Scientist: The target is a bacterial DUF2383 domain-containing protein.

Target sequence: MNVQTKTDLRPETISKLQDLGRINLDSSKGFDDAAEHVKNPHLADLFRELATERRSQLNELNTFIDVNGEDTVVQGSYAAKFHRMWMKFRDSVSSDNAHTILSEAEYGEDQIKEAYEDALKETAGSPMNDVLQKQYAQVKSAHDRVRDLRDTTASK

Starting minibinder sequence: SVSRETLEEYERAIERIEELIEEGEEILREAKESGEMDDIEEGERRIEYMKAVLAIYKLLKRLAEQ

Predicted starting complex, target first:
Amino acid sequence: MNVQTKTDLRPETISKLQDLGRINLDSSKGFDDAAEHVKNPHLADLFRELATERRSQLNELNTFIDVNGEDTVVQGSYAAKFHRMWMKFRDSVSSDNAHTILSEAEYGEDQIKEAYEDALKETAGSPMNDVLQKQYAQVKSAHDRVRDLRDTTASK
Amino acid sequence: SVSRETLEEYERAIERIEELIEEGEEILREAKESGEMDDIEEGERRIEYMKAVLAIYKLLKRLAEQ
């Protein structure tokens, strides 16, 4: 049984990195769009910060995918792209912009958090586990921040 | 009668919704060609809903111009 290194990863590990890469790319674009539509400038700044963090996570994953000679992630999913269009539409006709945006952001952050949790289980013992644990900590922190902000904007 | 600000708001909404319908239709077209999206029919229903809302905004704009 061969021990993996970061430049000689198993195909299933590469596939998981690509899955996470796509989720990070979709998340980054979602936060960029949210920043453009939220009225509160402090929320807009937070969303841009989170978008940058997701791009940094994607770039890191792509570095390891690339040195393994595999296809890096450059496009998100059509479902996520359509969802972002839909959220822009709802935002255009909604009177409670911040709560709607934060509710969708929290849902998306919950999904990416679960994706990292599944990846960490599947890559137990992989040399990529330290990278994924670091990124998971960032994702969990962001999820908690978005949830807490959503709860402060909840309708009374 | 409505204010000039209200009429301009309707105009901006109409332009925005039209752009989003075009964006959504293009996404669904590409998704159909690739086979990479499961919920094409749901997406099509949402586009039809957006078109209905657009018609309402166009009606509101016409009424405001009277």

All structures and outcomes here are computed predictions, with no experimental test behind them.

The first mutant changes the binder's Ile27 to Met, Ala31 to Val, Met37 to Val and Arg46 to Ile. What happens?

Colleague: Predicted affinity decreases. In the starting design, our template, these residues together cover the target's Tyr78, Ala79, Lys81, Phe82 and Trp86. The mutant has no reliable placement on the target, so its contacts are unknown, and no single edit can be blamed.

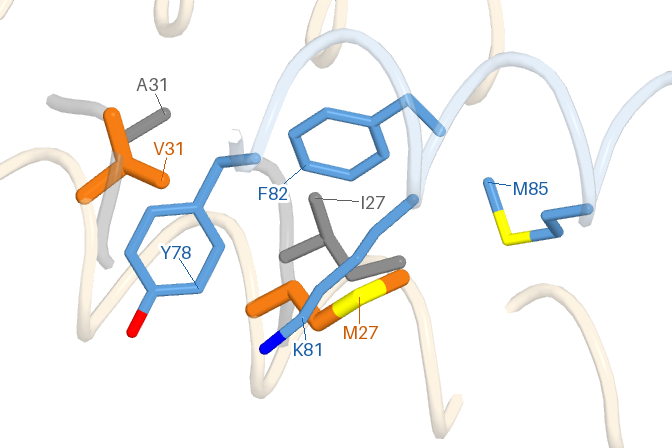
Ile27 to Met and Ala31 to Val near target Tyr78, Lys81, Phe82 and Met85, with old side chains gray, new ones orange and target residues blue. Throughout, dashed lines are the polar contacts of just the one model drawn; the text follows the consensus of the predictions, so the two can differ.

Scientist: What about Arg16 to Met, Ile27 to Met, Ser34 to Lys and Glu36 to Phe?

Colleague: This mutant is predicted to bind more weakly. In the template, Arg16 hydrogen-bonds to the target's His37, which methionine's side chain could hardly replicate. Ile27 lies against target Lys81 and Phe82, while Glu36 and, marginally, Ser34 meet Tyr78. The new arrangement is too uncertain to show which edit matters.

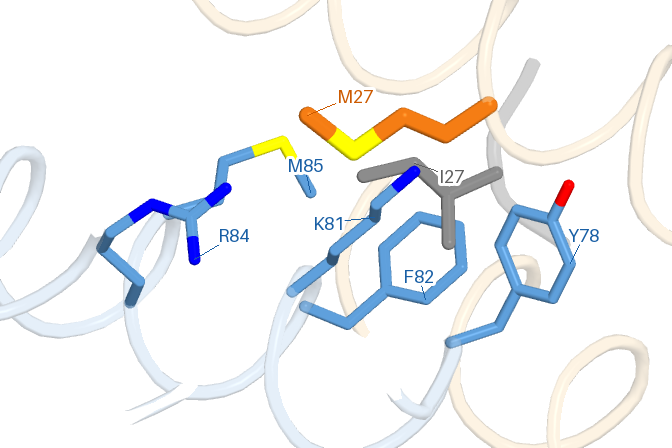
Ile27 to Met beside target Tyr78, Lys81, Phe82 and Met85.

Scientist: And Arg16 to Asp, Ile27 to Leu, Arg46 to Lys and Val53 to Pro?

Colleague: The modelled interface deteriorates sharply, leaving no trustworthy binding geometry. Val53 sits in the binder's second helix, against target Phe89, and proline could disrupt that helix. However, the charge at binder position 16 also reverses, and both other edits alter contacts with target Phe82.

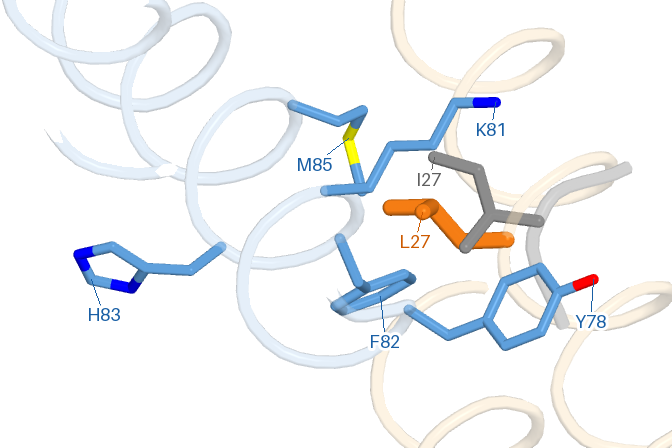
Ile27 to Leu, overlaid on the template's pose, near target Tyr78, Lys81 and Phe82.

Scientist: What does Gly24 to Gln do alone?

Colleague: Predicted affinity decreases greatly. Gly24, in the first helix, just grazes the target's Phe82 and Met85. The mutant cannot be positioned with confidence, but I infer that a long, polar side chain fits poorly so close to those hydrophobic residues.

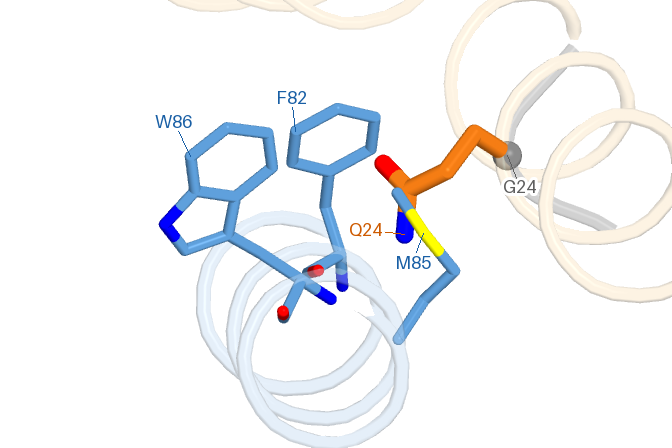
Gly24 to Gln, overlaid on the template's pose, with target Phe82, Met85 and Trp86.

Scientist: How about Leu20 to Ile, Ala31 to Tyr, Met37 to Glu and Arg46 to Leu?

Colleague: The predicted effect is negative, and the docking is uncertain. The template's Leu20 nestles among target Met85, Lys88 and Phe89, where a differently branched residue may fit less well. Added bulk near target Tyr78, a charge replacing Met37 or the loss of Arg46 could also contribute.

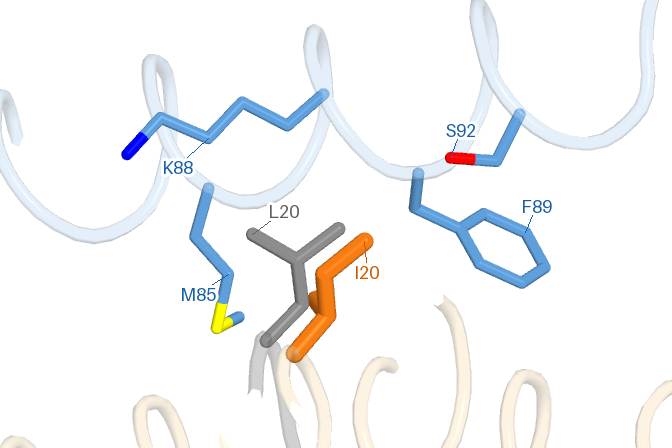
Leu20 to Ile among target Met85, Lys88, Phe89 and Ser92.

Scientist: And Glu36 to Ile, in the loop between the helices?

Colleague: That is predicted to diminish binding. Glu36 rests against the target's Tyr78, and with isoleucine no dependable complex emerges. Perhaps this loop position needs a flexible, polar residue, even beside an aromatic ring.

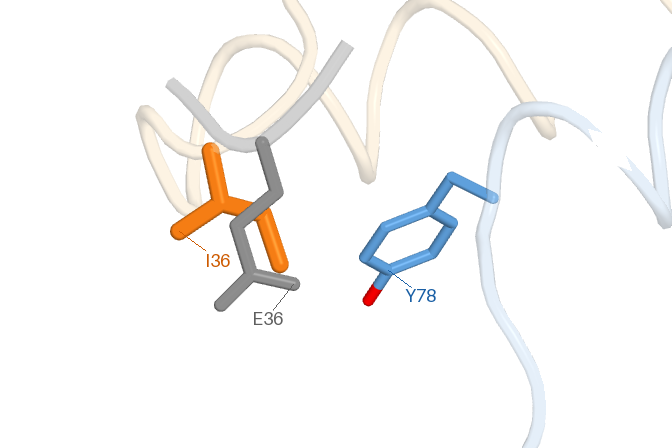
Glu36 to Ile next to target Tyr78.

Scientist: What follows from Leu28 to Ala?

Colleague: Predicted affinity decreases. Leu28 reaches from the first helix to the target's Phe82. The mutant's contacts cannot be read reliably, but alanine is probably too short to supply the same hydrophobic cover.

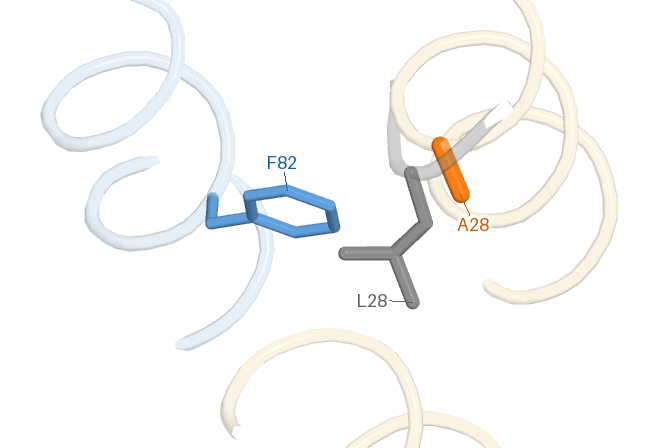
Leu28 to Ala beside target Phe82.

Scientist: What about Arg45 to Lys, in the second helix?

Colleague: The predicted effect is neutral. Neither residue makes lasting contact with the target, and the positive charge is preserved, which likely explains it. The template keeps Arg45.

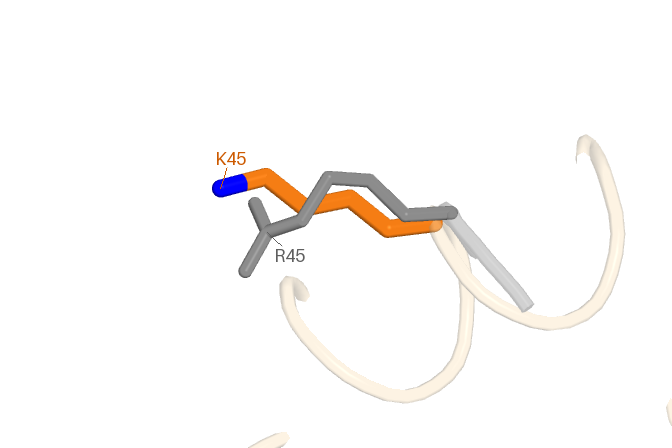
Arg45 to Lys, with no target residue close enough to draw.

Scientist: Suppose we combine Gly24 to Ala, Met37 to Asp, Met50 to Phe and Tyr57 to Phe?

Colleague: The mutant is predicted to bind far more weakly, with no settled orientation. The template's Met50 fits among target Met85, Trp86 and Phe89, where a rigid ring might crowd. Aspartate puts a charge where Met37 meets target Tyr78, Ala79 and Phe82. The other edits alter positions near target Phe82, Met85 and Val93, so the causes cannot be separated.

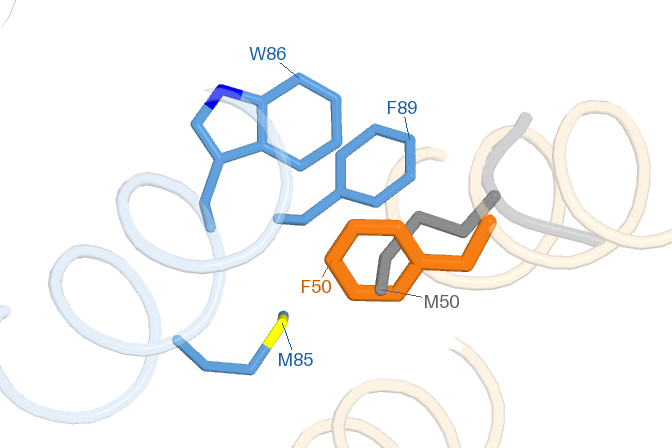
Met50 to Phe, overlaid on the template's pose, with target Met85, Trp86 and Phe89.

Scientist: And Arg46 to Leu by itself?

Colleague: The modelled interface deteriorates. Arg46 lies along the target's Phe82 and Trp86, while the leucine mutant has no convincing placement. Arginine offers a long chain and a flat, charged tip that can pair well with aromatic rings, and simple hydrophobicity apparently cannot replace them.

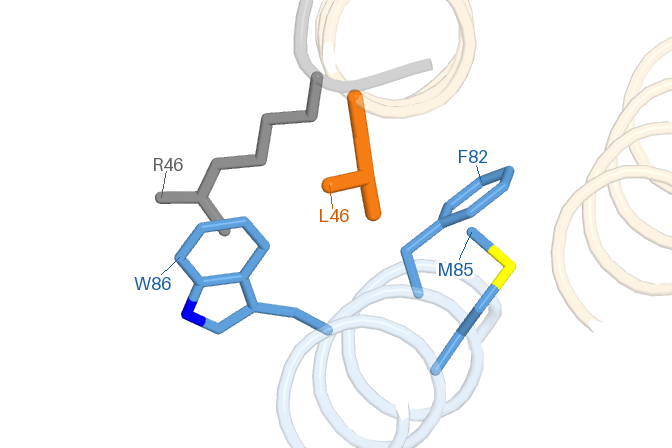
Arg46 to Leu near target Phe82, Met85 and Trp86.

Scientist: What happens with Ala13 to Lys, in the first helix?

Colleague: It is predicted to boost binding. Ala13 has no consistent contact, whereas lysine reaches the backbone of the target's Ser92 and forms a hydrogen bond. That added anchor plausibly explains the gain, and this mutant becomes the template.

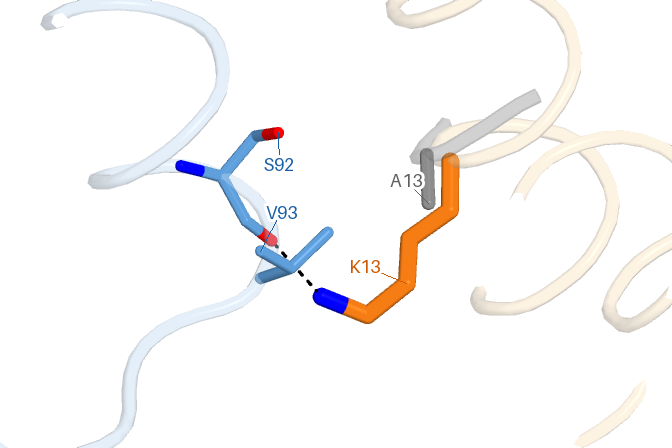
Ala13 to Lys with target Ser92 and Val93.

Scientist: On that template, what about Val53 to Gln?

Colleague: Predicted affinity increases substantially. Both residues sit against the target's Phe89, so the contacts alone do not explain the gain. Glutamine suits helices better than valine, and its longer side chain may lie more comfortably along the ring. Gln53 joins Lys13 in the template.

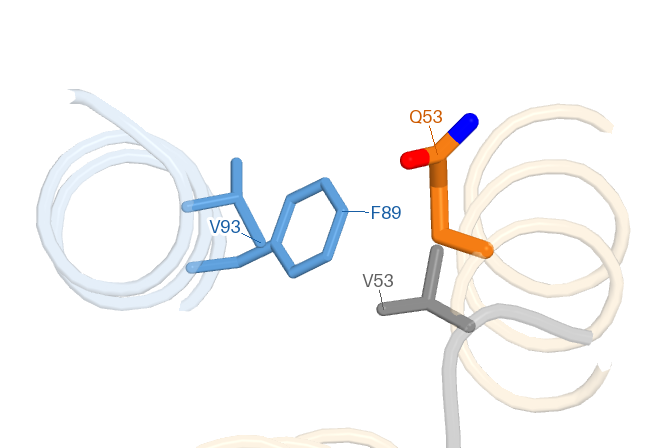
Val53 to Gln beside target Phe89 and Val93.

Scientist: And Gly43 to Asn, in the second helix?

Colleague: Predicted affinity is essentially unchanged. Glycine only brushes the target's Phe82, and asparagine makes fuller contact, but that brings no clear benefit. The template stays as it is.

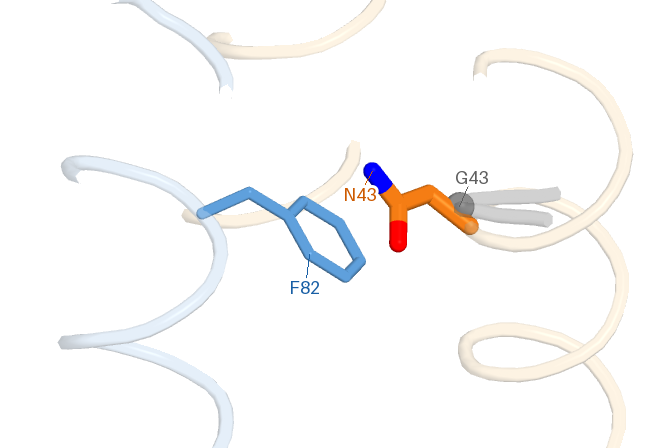
Gly43 to Asn next to target Phe82.

Scientist: How does Ala31 to Val fare alone?

Colleague: It is predicted to bind more weakly. Valine still meets the target's Tyr78, but the binder's Met37 loses that ring, and its Ile17 loses a contact the template has with target Val93. The extra bulk may shift the binder enough to loosen distant packing. We keep Ala31.

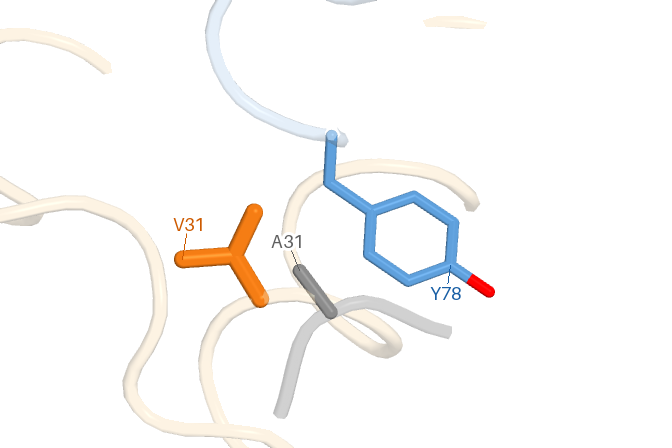
Ala31 to Val against target Tyr78.

Scientist: What about Gly24 to Ala, Glu42 to Leu, Gly43 to Asn and Ile47 to Leu together?

Colleague: The modelled interface improves. Ala24 and Asn43 both press on the target's Phe82, which the glycines only skim, and Ala24 also settles against Met85. Leu47 touches Phe82 less than isoleucine does, and Leu42 just reaches target Tyr107, where glutamate has no stable contact.

Nearby, the binder's Met37 leaves target Tyr78 and Ala79. Its Ile27 gains Tyr78, and its Glu36 adds contact with target Ser77 and a hydrogen bond to the Tyr78 backbone. Alanine may fill a space too small for glutamine, but no edit can take individual credit. All four enter the template.

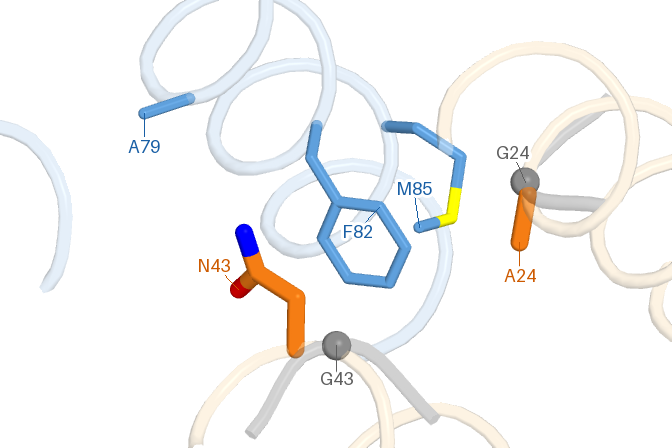
Gly24 to Ala and Gly43 to Asn near target Ala79, Phe82 and Met85.

Scientist: From there, what does Asn43 to Val do?

Colleague: The predicted effect is strongly negative. Valine keeps the contact with target Phe82, but the binder's Ile17 loses Val93 and its Ile27 loses Tyr78. Binder Tyr57 gains Val93, and Arg16 moves away from the similarly charged target Lys88, evidently without compensating. Since glycine and asparagine are both tolerated, valine's branching next to the backbone may be what upsets the fit. Asn43 stays.

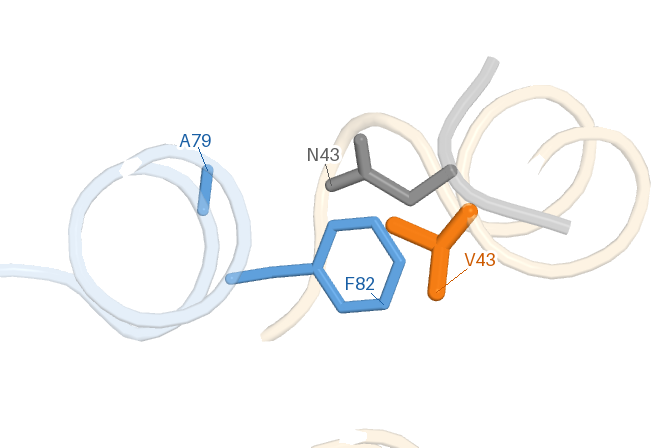
Asn43 to Val with target Ala79 and Phe82.

Scientist: And Arg46 to Ala?

Colleague: That is predicted to diminish binding greatly. Alanine still touches the target's Phe82 and Trp86, and binder Arg16 again moves away from Lys88, so the pattern of contacts explains little. Presumably a methyl group covers much less of those rings. As with leucine, arginine's reach and charged tip are lost, and the template retains Arg46.

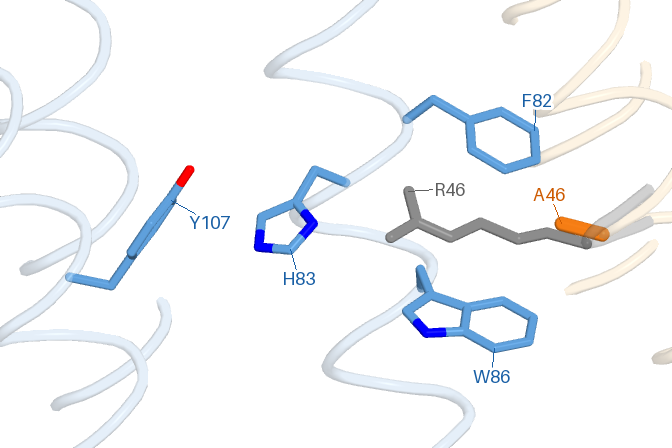
Arg46 to Ala among target Phe82, His83, Trp86 and Tyr107.

Scientist: Which design comes out best overall?

Colleague: The current template, with Lys13, Ala24, Leu42, Asn43, Leu47 and Gln53. Its interface is modelled confidently, and it is predicted to bind much more tightly than the starting design.

Final sequence: SVSRETLEEYERKIERIEELIEEAEEILREAKESGEMDDIELNERRLEYMKAQLAIYKLLKRLAEQ

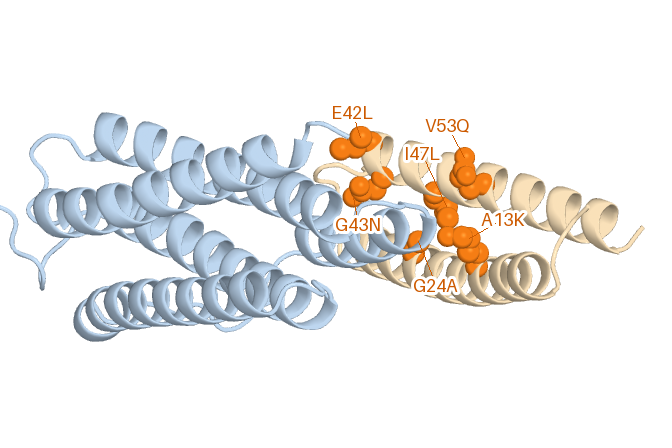
The whole final complex, with the target pale blue, the binder pale orange and side chains that differ from the start as orange spheres.

Scientist: So what does this target want from a binder?

Colleague: The predictions favor close coverage of the target's helical strip of Tyr78, Phe82, Met85, Trp86 and Phe89. On the binder, hydrophobic Ile17, Leu20, Ile27, Leu28 and Met50 provide much of it, along with aromatic Tyr49. Of those, only Leu28 is probed alone. Small residues suit positions 24 and 31, and position 43 accepts glycine or asparagine.

Long polar side chains are favored too: Arg46 against target Phe82 and Trp86, Gln53 against Phe89, and Glu36 beside Tyr78. Binder Lys13 hydrogen-bonds to the backbone of target Ser92, and Glu23 forms a salt bridge with Lys88.

The predictions argue against glutamine at binder position 24, valine at 31 or 43, isoleucine at 36, and shortening Leu28 or Arg46. Although this surface is rich in aromatic rings, the models favor side chains of suitable shape and reach over added hydrophobicity alone.